Minibinder design against an RNase H type-1 domain protein

The target was an RNase H type-1 domain-containing protein from Companilactobacillus.

Target sequence: MIKLYTDAGLNSNLNLAATAYVIKYNDQTINRVQPQNPTDNHYLEFLALKLALDELLEHNWNSDILFIHSDSKILTDSIDKKYSKHYQTILDDILKQLTNFPSYFVKHIADKDNRSAHSLVHHELIKLRK

Starting binder sequence: DILEEFLALLALAAKLDIDSAISAFEELFDQFERAMRNGGGDREERRRNRRVFLQFAQLLKALMERLR

Co-folded model of the target and the binder:
Amino acid sequence: MIKLYTDAGLNSNLNLAATAYVIKYNDQTINRVQPQNPTDNHYLEFLALKLALDELLEHNWNSDILFIHSDSKILTDSIDKKYSKHYQTILDDILKQLTNFPSYFVKHIADKDNRSAHSLVHHELIKLRK
Amino acid sequence: DILEEFLALLALAAKLDIDSAISAFEELFDQFERAMRNGGGDREERRRNRRVFLQFAQLLKALMERLR
């Protein structure tokens, strides 16, 4: 199975943002973090997932069941309902990417259960202040 | 027995406890993959069992979509 953990962060006082994801597949762990243009923190959660799916598809890692973990209730609800009042455009991109997998599940998890992705975002925002 | 575990997951989903069914399925699949990696089972048996998990994932997904 492919385990995916995503997170995003915004420091609006310092105008800093980052997205991160952790992919676990075939005893491998891939950690990615990227600085982003500061924007709406909910949009950044969608963007983190889109970037993770971009990497999975670029590597042809789409022939297994995908388990998506996020601490964003807005993101997980939007995927389940296939609807978002404010983020439909990026949600549609995500839903199209997900059609490339034989099956997928999205789980809303607590912050404490997303520590790997959260730590990547936190560390990047600290690094960007310098 | 894998069939008993799948029936239990379907029962959870049918009772509208979908989040518990997903979490239990992820754990069951994780245990299976770990056992196959450590046990070094027959390559054809691993491939066959993996297809069974994929078929069940599609069934669970279809059930979830009908309950929404």

All structures and effects on binding described here were predicted by computation, and none was measured in an experiment.

The first variant, R37→K, changed an arginine in the binder's second helix that lay against target D27 and formed a salt bridge with it. Predicted binding was essentially unchanged, and the starting design remained the parent sequence. Lysine kept the salt bridge, so a positive charge probably sufficed.

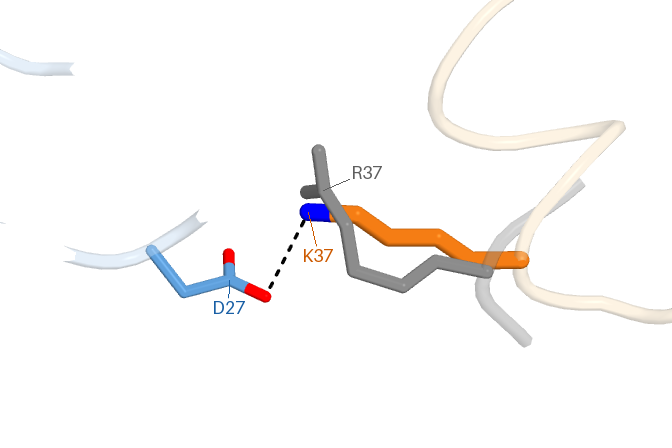
R37→K beside target D27, with the old side chain in gray, the new one in orange and the target in blue. Dashes in these pictures mark polar contacts in a single prediction; a bond that most other predictions lack is treated as absent in the text.

E26→D shortened a second-helix glutamate that touched target F67, hydrogen-bonded to H69 and paired with K107. This variant was predicted to bind much more weakly and was dropped. It could not be placed reliably on the target, leaving its contacts unknown. Aspartate has the same charge but one less methylene, so it may have been unable to reach those partners.

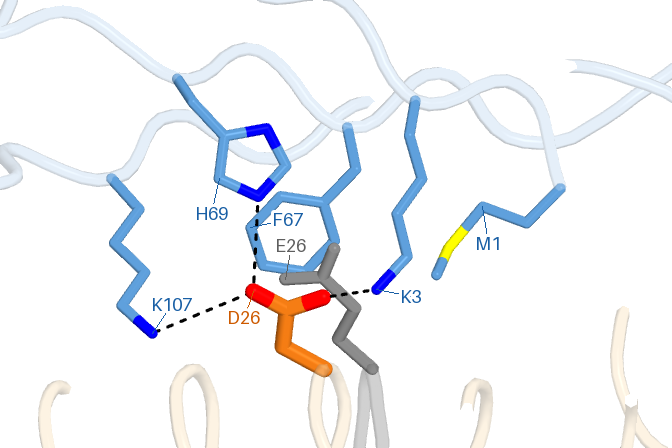
E26→D with target M1, K3, F67, H69 and K107.

K61→L/R68→I replaced two basic residues. K61, in the third helix, touched target Y104 and F105 and hydrogen-bonded to the Y104 backbone, while the terminal R68 formed a salt bridge with target D80. The pair was predicted to bind far more weakly and was discarded. Again no dependable complex emerged. Neither hydrocarbon side chain could make the old polar interactions, but the blame could not be divided.

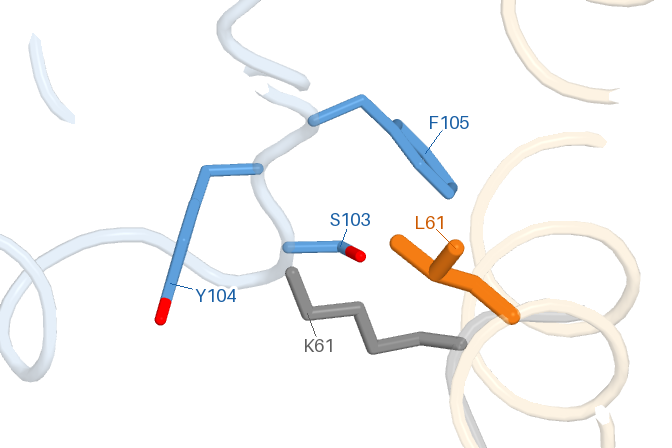
K61→L, overlaid on the earlier design's pose, with target S103, Y104 and F105.

R37→Y/L54→A altered the partner of target D27 and a third-helix leucine resting against target I65 and P102. The variant was predicted to bind more weakly and was not kept. Y37 only grazed D27, and A54 only grazed I65. Binder R50 also lost its hydrogen bond to the target S63 backbone, and binder K61 its contact with F105. The missing charge, the reduced hydrophobic contact or both could have been responsible.

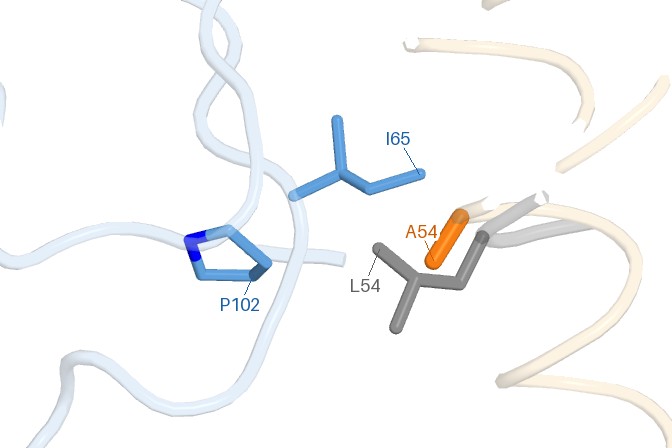
L54→A with target I65 and P102.

A57→G removed a third-helix methyl group that touched target I65 and F105. Predicted to bind more tightly, this variant became the parent sequence. G57 merely brushed target I65, S103 and F105, and binder L54 lost contact with P102, so the contacts did not explain the gain. Glycine usually destabilizes a helix, but here it may have let the helix settle more comfortably against the target.

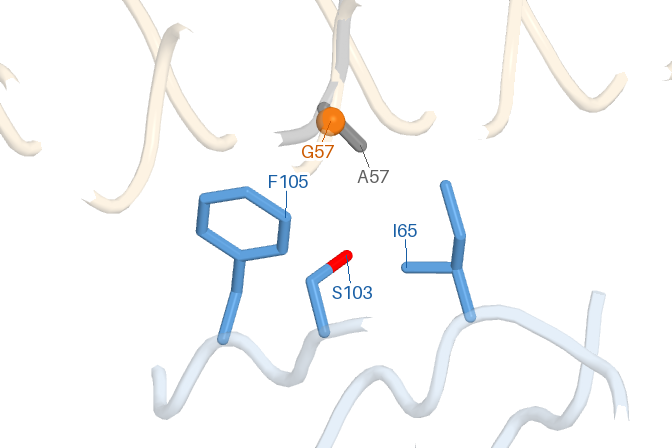
A57→G with target I65, S103 and F105.

S23→T added a methyl group to a second-helix serine that hydrogen-bonded to target K107. It made no appreciable difference to predicted binding and was not retained. Threonine made only faint contact with K107, suggesting that the hydrogen bond contributed little.

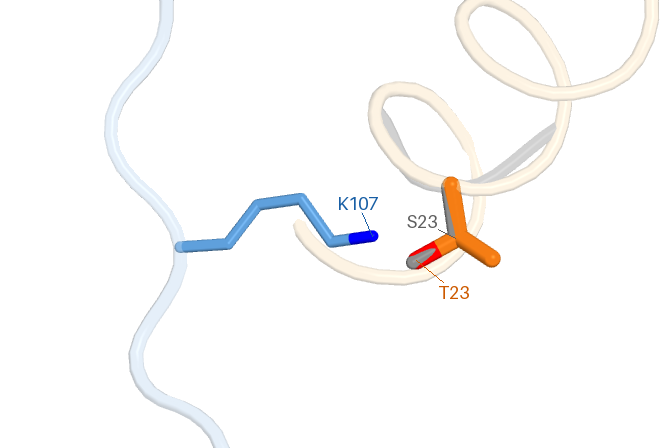
S23→T beside target K107.

S23→L/E65→R changed that serine again, along with a third-helix glutamate paired with target K82. The result was predicted to bind much more weakly and was set aside. L23 lay against K107, while R65 found no lasting partner. Binder D30 and L54 gained contact with target K3 and D64, respectively, but binder R68 no longer rested against D80. Putting a positive charge near K82 was a plausible cause, although the leucine could have contributed.

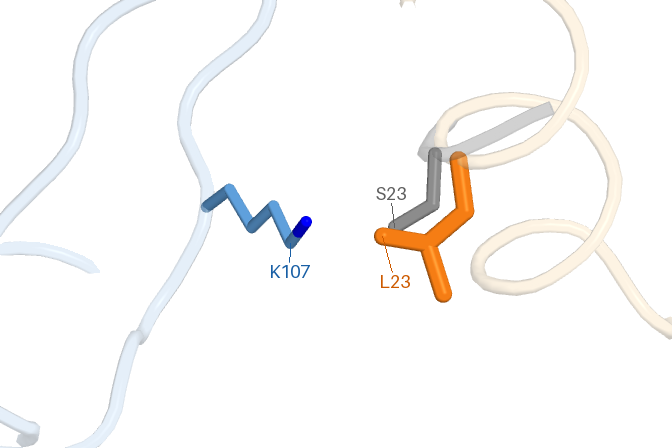
S23→L beside target K107.

L54→R/M64→W replaced two third-helix residues that touched target I65 and F105, respectively. This variant was predicted to bind far more weakly, so the parent sequence stood. R54 still touched I65, but W64 met target D80 instead of F105. Binder R68 stopped resting against D80, and binder R50 lost its bond to the S63 backbone. The bulky tryptophan may have crowded the end of the helix, or the charged arginine may have been a poor neighbor for I65.

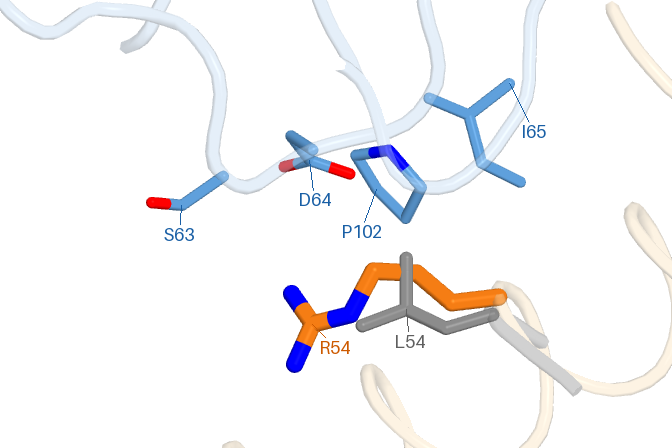
L54→R with target S63, D64, I65 and P102.

F29→Y/K61→Q changed a second-helix phenylalanine lying against target M1 and I65, and the lysine bonded to the target Y104 backbone. The variant was predicted to bind more tightly, and both edits entered the parent sequence. Y29 kept the old contacts and added a hydrogen bond to target D64, which binder L54 now touched too. Q61 preserved the lysine's interactions and also reached S103. Gaining a polar partner while keeping the aromatic ring was a likely benefit, though neither edit was tested alone.

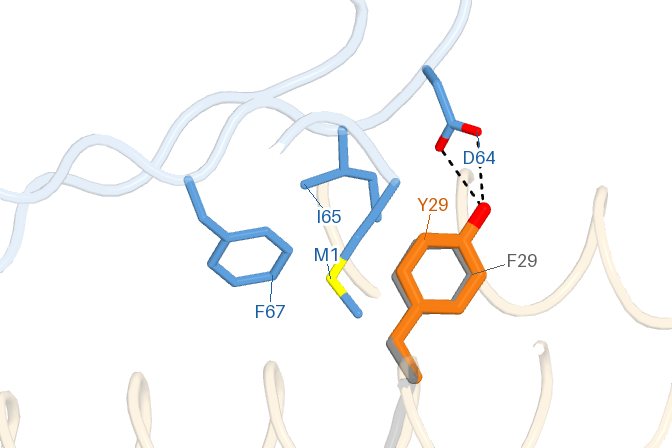
F29→Y with target M1, D64, I65 and F67.

S23→A removed the hydroxyl that bonded to target K107. The variant was predicted to bind about as tightly as the parent sequence and was not adopted. Alanine scarcely reached K107, further evidence that this hydrogen bond was dispensable.

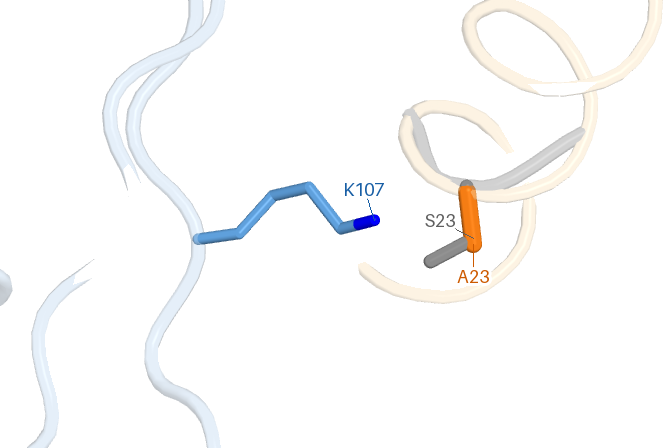
S23→A beside target K107.

E33→W/L54→F introduced two aromatic residues. E33, in the second helix, touched target M1 and bonded to its backbone, but sat near the like-charged target D64. L54 touched target D64 and I65. Together the edits were predicted to make the binder bind more weakly, and they were dropped. W33 left M1 for target N26, while F54 spread across S63, D64, I65 and P102. The larger rings found new contacts, but at least one apparently fitted poorly.

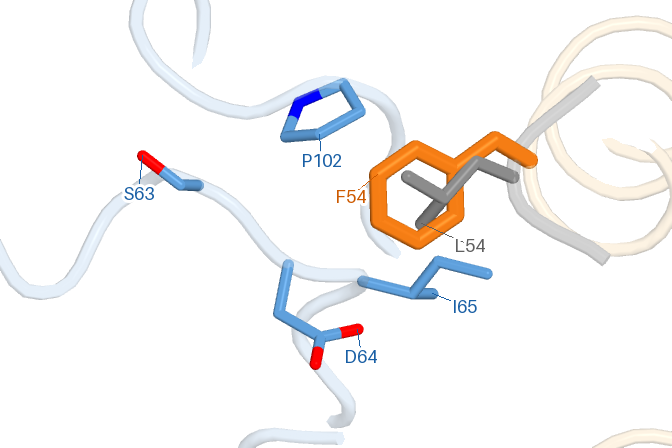
L54→F with target S63, D64, I65 and P102.

E33→S/M64→V shrank the same glutamate and the methionine that touched target F105. Predicted binding stayed level, and the parent sequence was kept. S33 hardly touched M1, and V64 made no persistent contact. Neither original side chain seemed essential, although removing a negative charge near target D64 might have offset the losses.

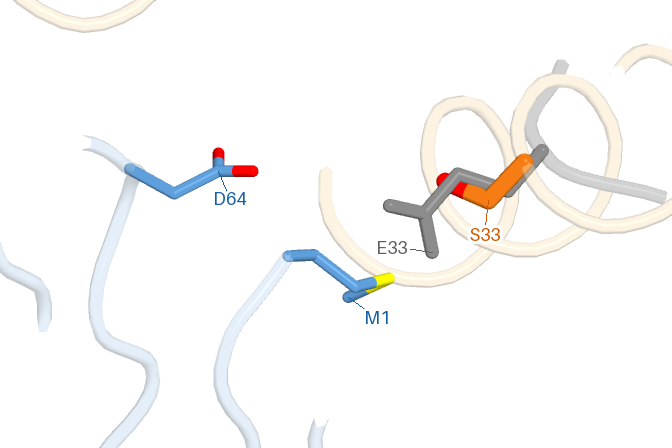
E33→S with target M1 and D64.

Q31→R/L54→F combined an edit at a second-helix position that had no regular target contact with another replacement of the leucine beside target D64 and I65. The variant was predicted to bind about as well as before and was not kept. R31 stayed out of the interface, and F54 again added S63 and P102. Phenylalanine thus appeared tolerated, pointing to W33 as the likelier problem in the earlier pair.

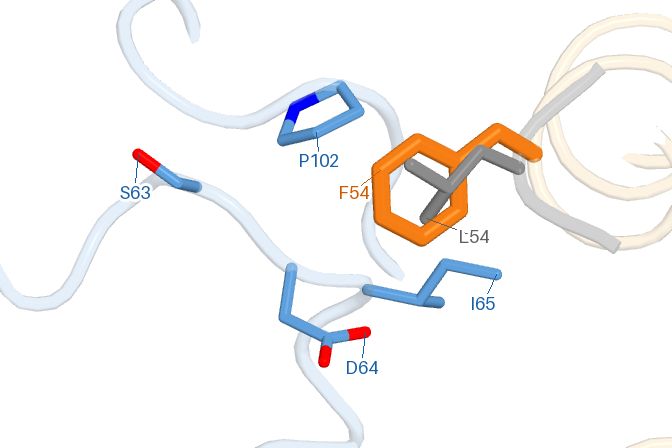
L54→F with target S63, D64, I65 and P102.

Q61→K/E65→D restored lysine in place of the glutamine that touched target S103, Y104 and F105, and shortened the acid paired with target K82. There was no clear change in predicted binding, and neither edit was carried forward. K61 touched Y104 and F105 without the backbone hydrogen bond, while D65 kept the salt bridge. This suggested that either acid could serve K82, and that Y29 had supplied more of the earlier gain than Q61.

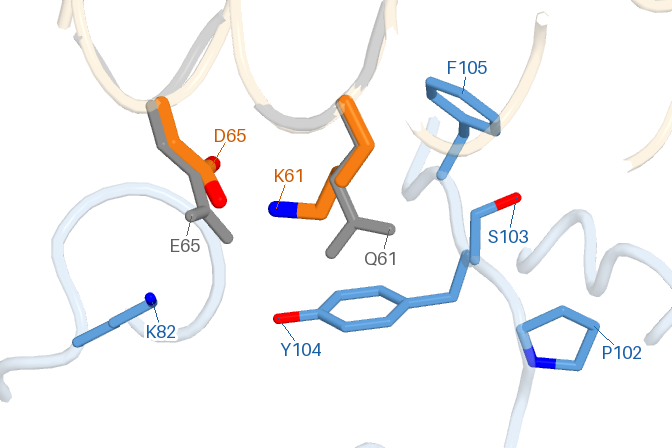
Q61→K/E65→D with target K82, P102, S103, Y104 and F105.

Q58→A trimmed a third-helix glutamine that hydrogen-bonded to the backbone of target P102. Predicted binding held steady, so the parent sequence did too. Alanine made only glancing contact with P102 and S103. The lost bond was probably worth little, as is common where water can take its place.

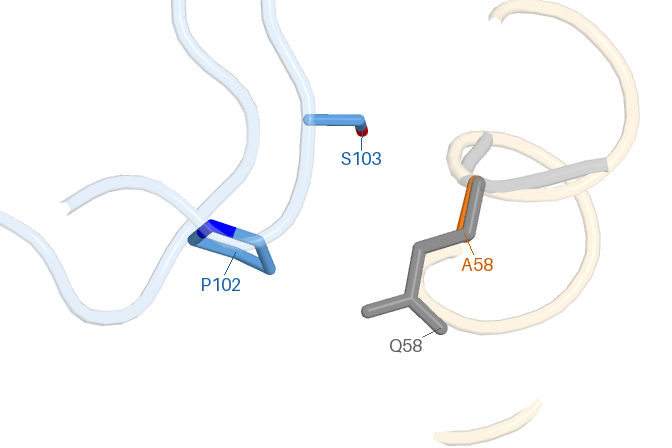
Q58→A with target P102 and S103.

L9→I/E27→D changed residues in the binder's first and second helices, neither in sustained contact with the target. This variant was predicted to bind more tightly and became the parent sequence. The new side chains also stayed clear of the target, and binder Q58 lost its bond to P102. The contacts offered no explanation, though a subtle adjustment of the binder's own fold was possible.

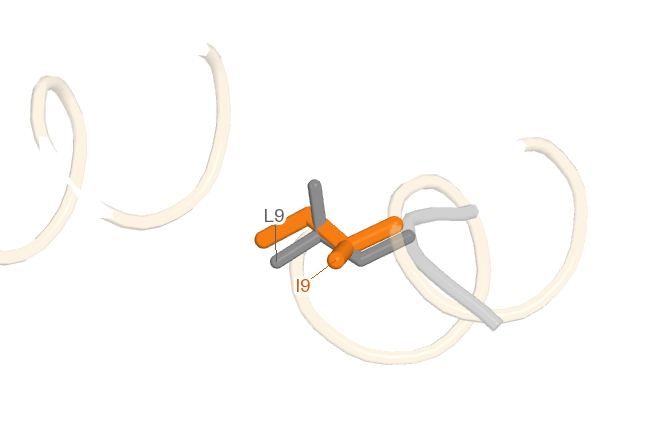
L9→I, with no target residue near enough to be drawn.

L7→R/S23→T changed a first-helix leucine outside the interface and the serine bonded to target K107. The variant was predicted to bind neither more tightly nor more weakly and was left behind. R7 did not engage the target, while T23 this time kept the hydrogen bond. With or without that bond, small residues seemed interchangeable here.

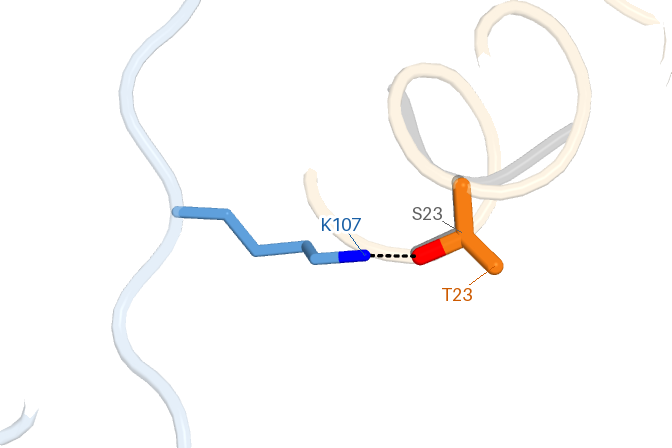
S23→T beside target K107.

D42→T/L54→F altered a binder loop residue with no stable target contact and, once more, the leucine against target D64 and I65. Predicted binding was comparable to that of the parent sequence, which was retained. T42 remained away from the interface, F54 added S63 and P102, and binder Q58 regained its bond to P102. The broader contact again brought no evident benefit.

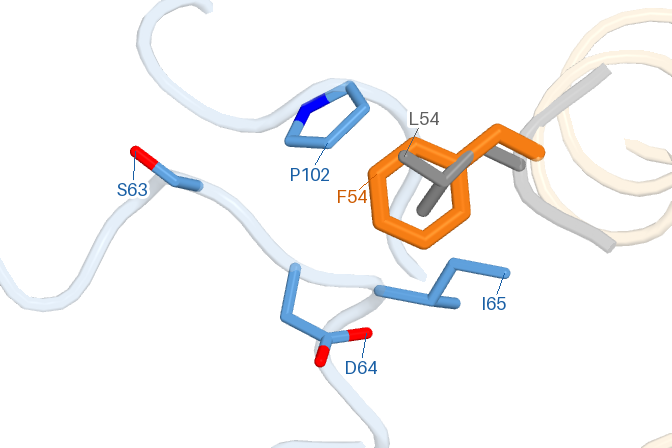
L54→F with target S63, D64, I65 and P102.

Q61→A removed the side chain that touched target S103, Y104 and F105 and bonded to the Y104 backbone. The variant was predicted to bind about equally well and was not adopted. Alanine kept only the F105 contact. The hydrogen bond therefore looked optional, and its loss alone was unlikely to explain the earlier K61→L/R68→I result.

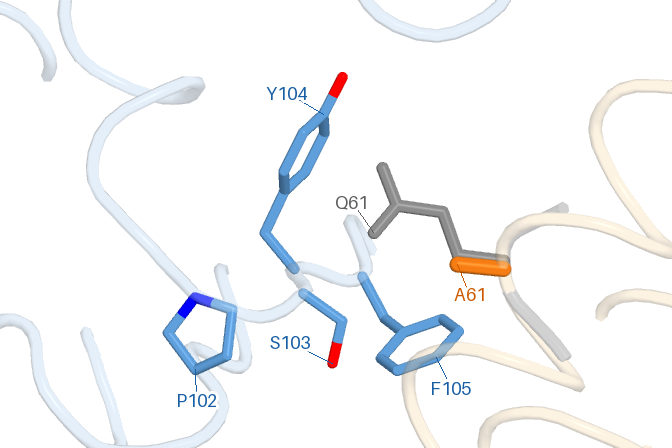
Q61→A with target P102, S103, Y104 and F105.

The best design carried L9→I/E27→D/F29→Y/A57→G/K61→Q. It was predicted, with a confidently modelled interface, to bind much more tightly than the starting design.

Final binder sequence: DILEEFLAILALAAKLDIDSAISAFEDLYDQFERAMRNGGGDREERRRNRRVFLQFGQLLQALMERLR

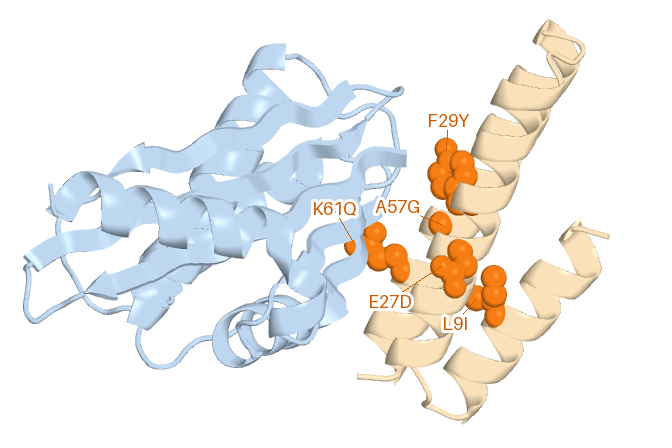
The final complex, with the target in pale blue, the binder in pale orange and side chains that differ from the start as orange spheres.

Overall, the predictions favored hydrophobic coverage of target I65, F67 and F105, supplied by binder I22, F25, Y29, L54 and L60, though I22, F25 and L60 were never varied. They favored glutamate at binder position 26 to reach target H69 and K107, tyrosine at 29 to bond with target D64, glycine over alanine at 57, and leucine or phenylalanine at 54. Complementary charges surrounded this patch: binder D30 met target K3, arginine or lysine at 37 met D27, R50 met D64, an acid at 65 met K82, and R68 met D80.

The predictions tolerated small residues at binder positions 23, 33, 58 and 61, and valine at 64. The clearest edit to avoid was shortening E26. Losing the charge at 37 or 68, reversing it at 65, and placing tryptophan at 33 or 64, alanine or arginine at 54, or leucine at 23 or 61 also accompanied weaker predicted binding, but only in paired edits, so each remained a caution.